Changing an antibody Fv against an ArsR family regulator

The target is an ArsR family transcriptional regulator from Cyanophyceae.

Target sequence: MAIANSVPPEVLEQVAEYFNILSNPMRLQILNLLGEGEKCVQELVEITQTSQANVSKHLKIMLQGGIINRRPEGTSAYYYIEDSLIFDLSHLVCNHLAEKMEKQALKFRNITLAQQKNK

Starting Fv, with VH and VL each numbered sequentially: VH: QVQLVQSGAEVKKPGASVKVSCKASGYDFHNFAIHWVRQAPGQGLEWMGRINVGWNEAKYAPRLQDRVTMTRDTSTSTVYMELSSLRSEDTAVYYCARDGRRPERALGYWGQGTTVTVSS VL: DVVMTQSPLSLPVTLGQPASISCKSSQSLLDYSGRNLLNWFQQRPGQSPRRLIYEASNRVSGVPDRFSGSGSGTDFTLKISRVEAEDVGVYYCMQNYEDPYTFGQGTRLEIK

All structures, and all verdicts on whether a change strengthens, weakens or maintains binding, are computed rather than measured.

Problem: The first candidate makes VH N52S in CDR-H2. What does shortening this polar side chain do?

Solution: Predicted binding is about the same, so the starting Fv remains the working design. VH Asn52 hydrogen-bonds to the backbone of target Gly35, which serine only grazes. VH Arg102 also loses its hydrogen bonding to target Glu38, so these bonds seem dispensable here.

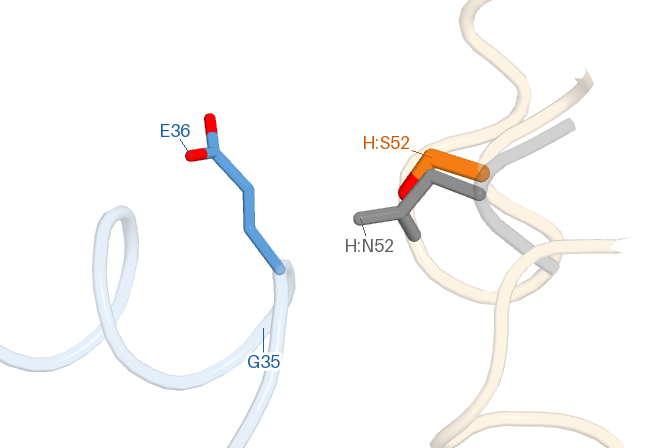
VH N52S beside target Gly35 and Glu36, with the old side chain gray, the new one orange and target residues blue. Only one of the repeated predictions is pictured each time, with dashes for its possible hydrogen bonds; the discussion ignores those that don't recur across predictions.

Problem: How does VH R102A, which trims a long, charged side chain in CDR-H3, compare?

Solution: It ranks higher and becomes the working design. Alanine gives up the salt bridge to target Glu43 and packing against Glu38, but keeps its backbone hydrogen bonds to Glu38 and Arg71 and still rests against Tyr78. Meanwhile VH Pro103 meets target Tyr78, VH Arg105 bonds to the backbone of target Glu38, and VH Asn52 bonds to target Glu36. A small residue probably lets the loop settle better.

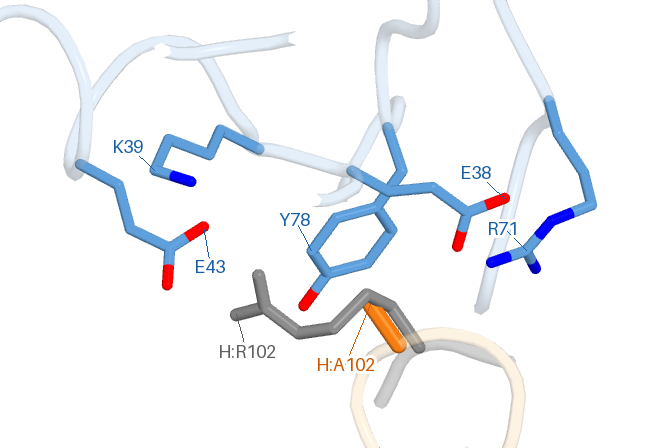
VH R102A with target Glu38, Lys39, Glu43, Arg71 and Tyr78.

Problem: What follows from VH N56H/R101K, in CDR-H2 and CDR-H3?

Solution: The pair is predicted to be neutral and is not kept. Either residue at VH 56 merely brushes target His91. VH Lys101 still lies against target Arg71, losing both arginine's salt bridge to target Glu38 and its close approach to Arg71's positive charge, effects that may cancel. The bond from VH Asn52 to target Glu36 also disappears.

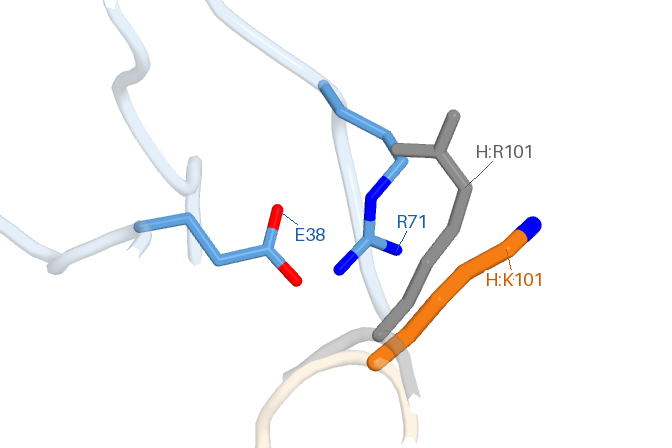
VH R101K with target Glu38 and Arg71.

Problem: VH W55Q/A102H removes a ring from CDR-H2 and adds one to CDR-H3. How does it fare?

Solution: Predicted binding is far weaker. In the working design, VH Trp55 lies across target Asn32, Gly35, Phe87 and Ser90, while VH Ala102 sits against target Tyr78. The candidate cannot be placed reliably on the target, and either change could be responsible.

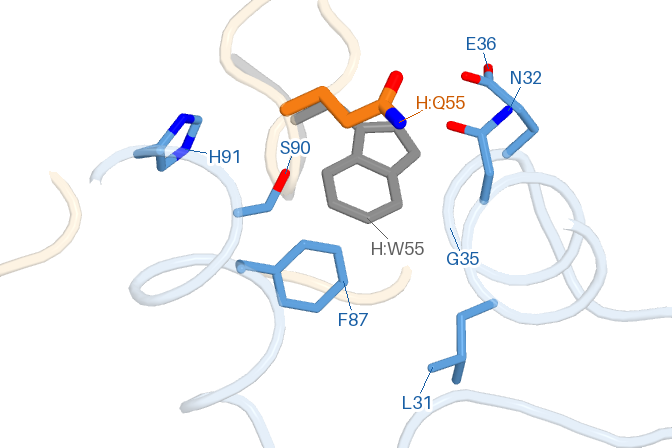
VH W55Q, overlaid on the working design's pose, near target Asn32, Gly35, Phe87 and Ser90.

Problem: Where does VH H30D/N56H, which brings an acid into CDR-H1, rank?

Solution: It ranks far lower, with no dependable model of the complex. VH His30 had packed against target Ser84 and Phe87. Since N56H appeared in a neutral pair, suspicion falls on the aspartate, which may suit this partly aromatic patch poorly, although it is not tested alone.

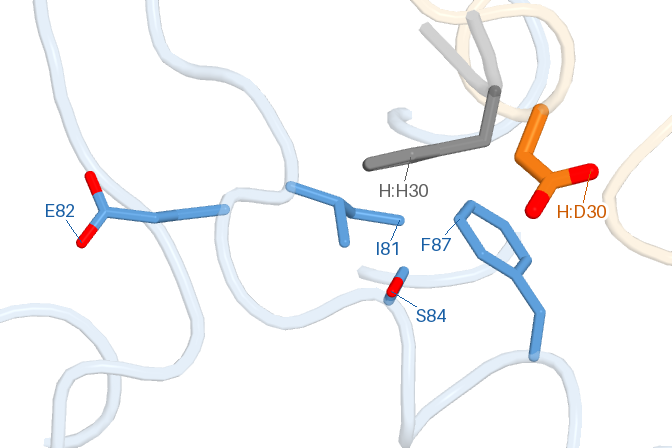
VH H30D with target Ile81, Glu82, Ser84 and Phe87.

Problem: What is the effect of VL S33L, a larger, nonpolar residue in CDR-L1?

Solution: The change is expected to help and joins the working design. Serine has no lasting contact with the target, whereas leucine reaches target Glu43. Glutamate has a nonpolar stretch below its charged tip, and covering it may explain the gain.

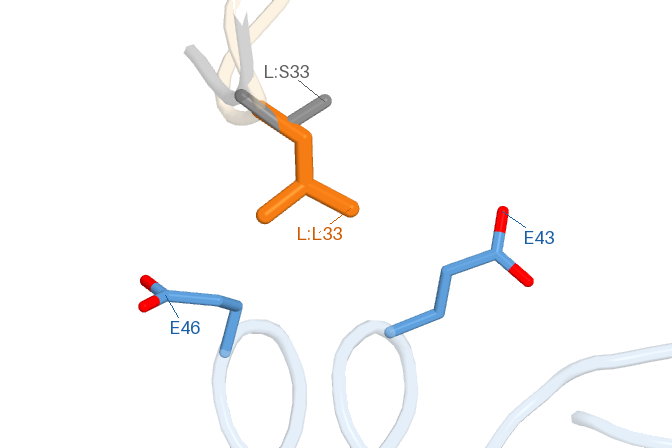
VL S33L with target Glu43 and Glu46.

Problem: Suppose each chain receives a tyrosine, through VH W55Y/VL R35Y. What happens?

Solution: The pair is predicted to be strongly deleterious. It replaces VH Trp55, with its broad packing and hydrogen bond to the backbone of target Asn32, and VL Arg35, which forms a salt bridge with target Glu43. The resulting pose is too uncertain to show what either tyrosine does.

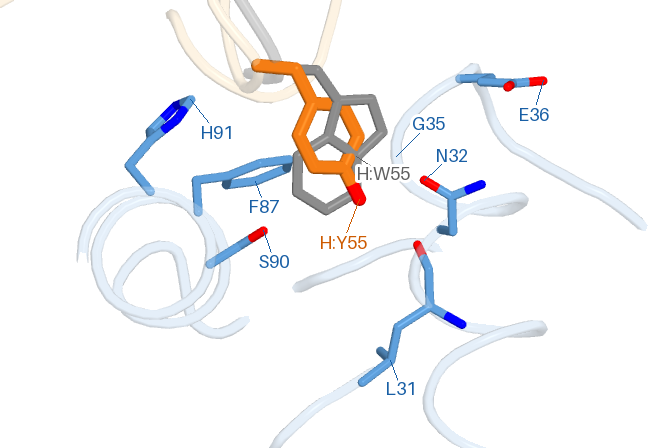
VH W55Y, overlaid on the working design's pose, near target Asn32, Gly35, Phe87 and Ser90.

Problem: What does VL R35Y do by itself?

Solution: It too ranks far lower and yields no trustworthy pose. VL Arg35 both leans on target Glu43 and pairs with its charge, which neutral tyrosine cannot do. This change is enough to account for the previous result, leaving the effect of VH W55Y unknown.

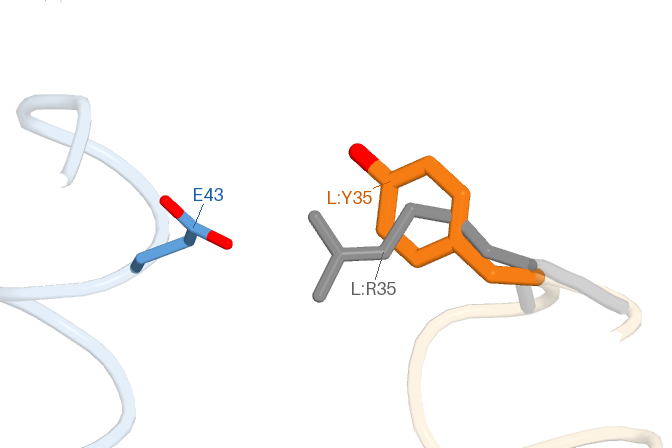
VL R35Y, overlaid on the working design's pose, beside target Glu43.

Problem: How does the design respond to VH A102I, a branched hydrophobic residue in CDR-H3?

Solution: Predicted binding becomes much weaker, and no bound arrangement is reliable. The backbone of VH Ala102 bonds to target Glu38 and Arg71, holding it close to the surface beside Tyr78. Isoleucine may be too bulky for that fit.

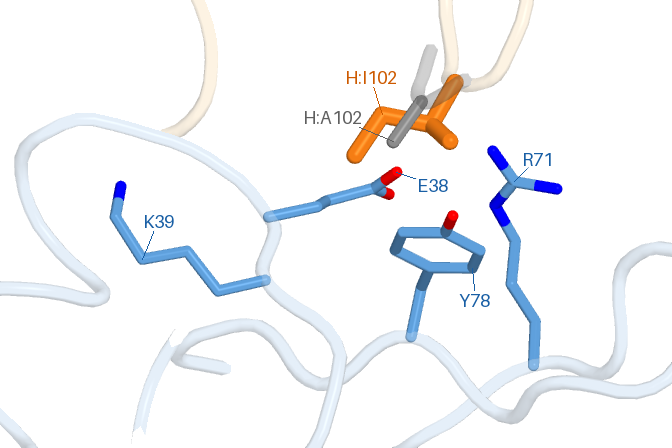
VH A102I with target Glu38, Lys39, Arg71 and Tyr78.

Problem: VH W55Q/VL Y32H makes two aromatic positions more polar. Does the ranking move?

Solution: It stays about level, and the working design is unchanged. VH Gln55 no longer packs against target Asn32 or Ser90, but still touches Gly35 and Phe87, keeps the bond to the Asn32 backbone, and adds hydrogen bonds to the Asn32 side chain and, through its own backbone, His91. VL His32 retains tyrosine's packing against target Glu46 and adds a hydrogen bond. New polar contacts may offset lost packing. This also makes histidine the likelier culprit in VH W55Q/A102H.

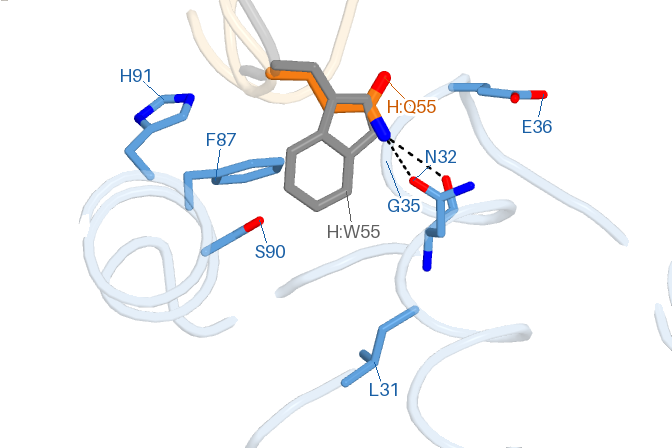
VH W55Q with target Asn32, Gly35, Phe87, Ser90 and His91.

Problem: What comes of VH D28H/N52Y, which adds rings to CDR-H1 and CDR-H2?

Solution: Predicted binding is stronger, and both changes are carried forward. VH Tyr52 trades asparagine's bond to the target Gly35 backbone for packing against Glu36, and VH Trp55 now also reaches target Leu31. VH Asp28 had skimmed target Glu82, while histidine makes no persistent contact. Better packing or removal of an acid near an acid could each contribute.

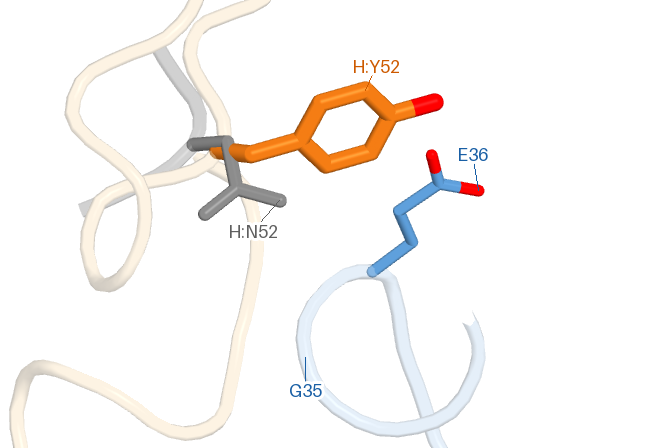
VH N52Y with target Gly35 and Glu36.

Problem: How does VH H30D/P103V compare with this working design?

Solution: It is expected to hurt greatly, and its placement is unresolved. VH His30 had rested on target Phe87, and VH Pro103 on target Glu73 and Tyr78. Aspartate again accompanies a steep drop, but losing proline's rigidity could also unsettle CDR-H3.

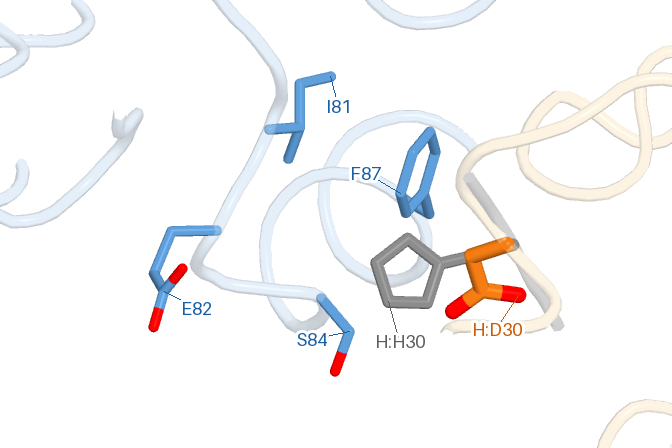
VH H30D with target Ile81, Glu82, Ser84 and Phe87.

Problem: Both changes in VH A102M/R105N fall in CDR-H3. What is their joint effect?

Solution: The candidate ranks far lower. VH Met102 keeps the backbone bonds and adds packing against target Glu38, but VH Asn105 loses arginine's salt bridge to target Glu43 and bond to the Glu38 backbone. Despite some new packing elsewhere, VH Pro103 comes off target Tyr78 and VL Arg35 stops packing against target Glu43. Lost charge pairing and crowding are both plausible causes.

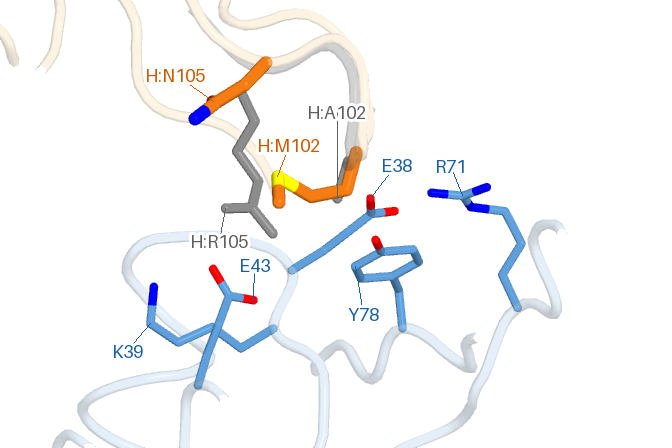
VH A102M/R105N with target Glu38, Lys39, Glu43, Arg71 and Tyr78.

Problem: What happens when VH H30R/VL Y32K exchanges two rings for flexible, positive side chains?

Solution: The pair is predicted to be beneficial and enters the working design. VH Arg30 stays against target Phe87 while adding a hydrogen bond to Ser84 and a salt bridge to Asp88. VL Lys32 stays against target Glu46 and now pairs with its charge. Elsewhere, VH Trp55 gains target Ile81, and VH Arg105 nears the like charge of target Lys39. Adding salt bridges while preserving packing probably helps, though neither change is isolated.

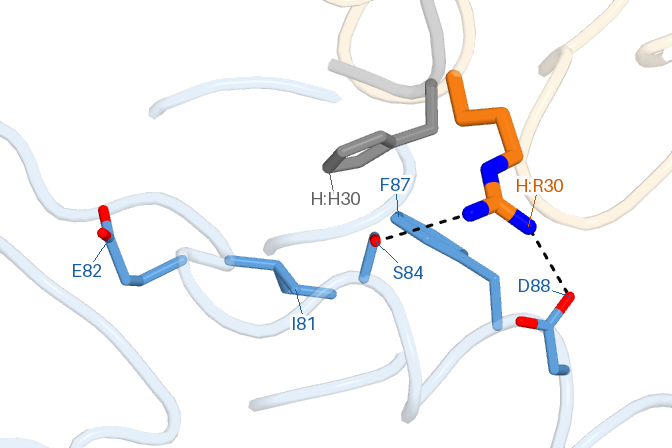
VH H30R with target Ser84, Phe87 and Asp88.

Problem: VH G54F/R105L introduces two hydrophobic side chains. Which way does the prediction go?

Solution: Predicted binding is far weaker, with no credible pose. VH Gly54 had only light contact with target Phe87, and a ring may not fit there. Leucine cannot reproduce the polar links from VH Arg105 to target Glu38 and Glu43, so either change could be costly.

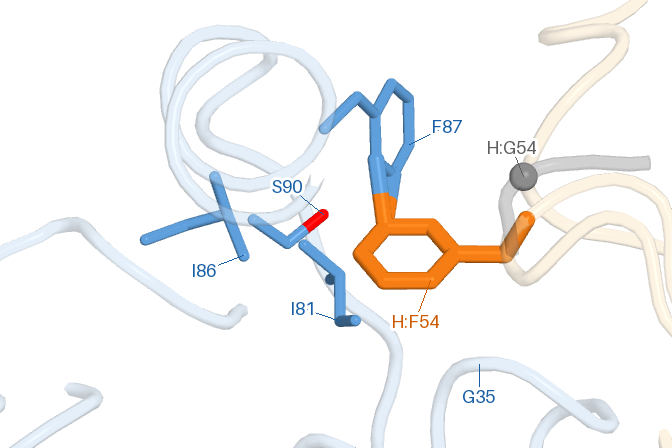
VH G54F with target Gly35, Ile81, Ile86, Phe87 and Ser90.

Problem: What results from VH A102R/VL L33V, which restores the starting arginine and shortens the leucine?

Solution: The candidate ranks much lower. VL Val33 touches target Gln42 and Glu43 just as leucine does. VH Arg102, however, loses alanine's backbone bonds to target Glu38 and Arg71, instead forming a salt bridge with Glu73 and a hydrogen bond with Tyr78. The Fv shifts, VH Arg105 switches from target Glu43 to Glu73, and VH Glu104 approaches the like charge of target Glu43. The arginine seems the likelier cause.

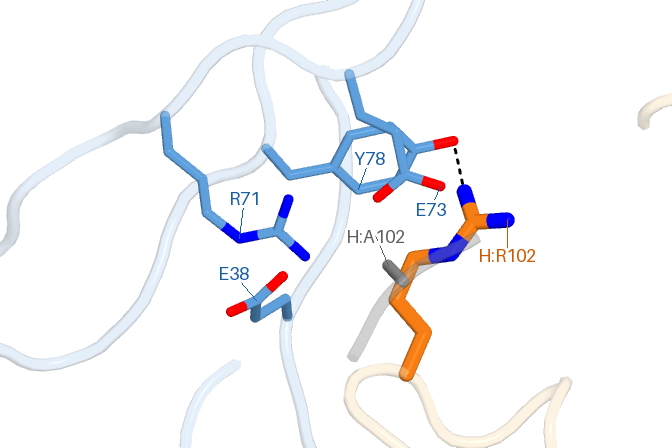
VH A102R with target Glu38, Arg71, Glu73 and Tyr78.

Problem: How does VH A102V, a modest increase in size, fare alone?

Solution: It is predicted to be strongly deleterious. Valine preserves alanine's contacts and adds packing against target Glu38, yet VH Pro103 loses target Tyr78. That contact is also absent with methionine or arginine at VH 102, suggesting that extra bulk displaces the neighboring proline.

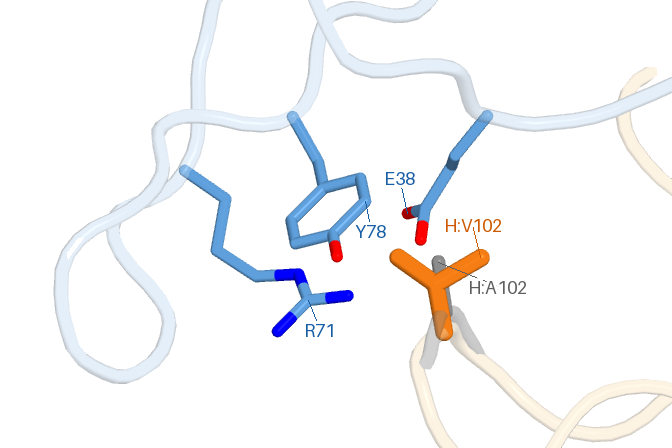
VH A102V with target Glu38, Arg71 and Tyr78.

The best design overall carries VH D28H/H30R/N52Y/R102A and VL Y32K/S33L. It ranks far higher than the start, and its interface is predicted with confidence.

Final sequence: VH: QVQLVQSGAEVKKPGASVKVSCKASGYHFRNFAIHWVRQAPGQGLEWMGRIYVGWNEAKYAPRLQDRVTMTRDTSTSTVYMELSSLRSEDTAVYYCARDGRAPERALGYWGQGTTVTVSS VL: DVVMTQSPLSLPVTLGQPASISCKSSQSLLDKLGRNLLNWFQQRPGQSPRRLIYEASNRVSGVPDRFSGSGSGTDFTLKISRVEAEDVGVYYCMQNYEDPYTFGQGTRLEIK

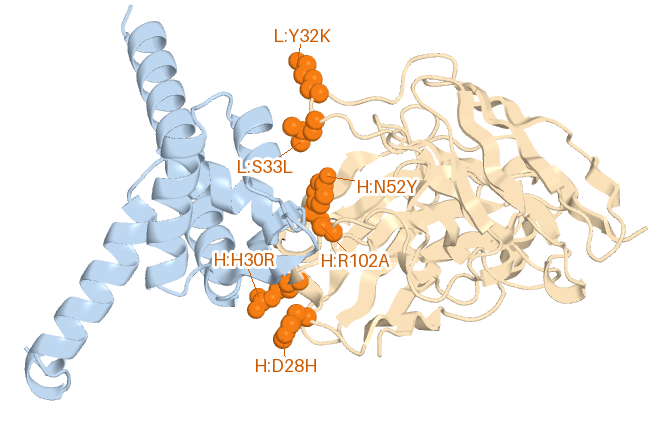
The final complex, with the target pale blue, the binder pale orange and side chains that differ from the start as orange spheres.

Against this target, the predictions favor positive side chains placed at its acids: VH Arg30 at target Asp88, VL Lys32 at target Glu46, and VH Arg105 and VL Arg35 at target Glu43. Of these, only VL Arg35 is tested alone. At VH 102, small size appears to outweigh charge, with alanine allowing both its own backbone bonds and the packing of VH Pro103 against target Tyr78.

The favored packing comes from VL Leu33 against target Gln42 and Glu43, VH Tyr52 against target Glu36, and VH Trp55 across the patch around target Phe87, although glutamine is tolerated at VH 55 in one pairing. The predictions argue against enlarging VH Ala102 or putting tyrosine at VL 35. On the less certain evidence of paired changes, they also disfavor aspartate at VH 30, bulk at VH 54, and replacing VH Pro103 or Arg105.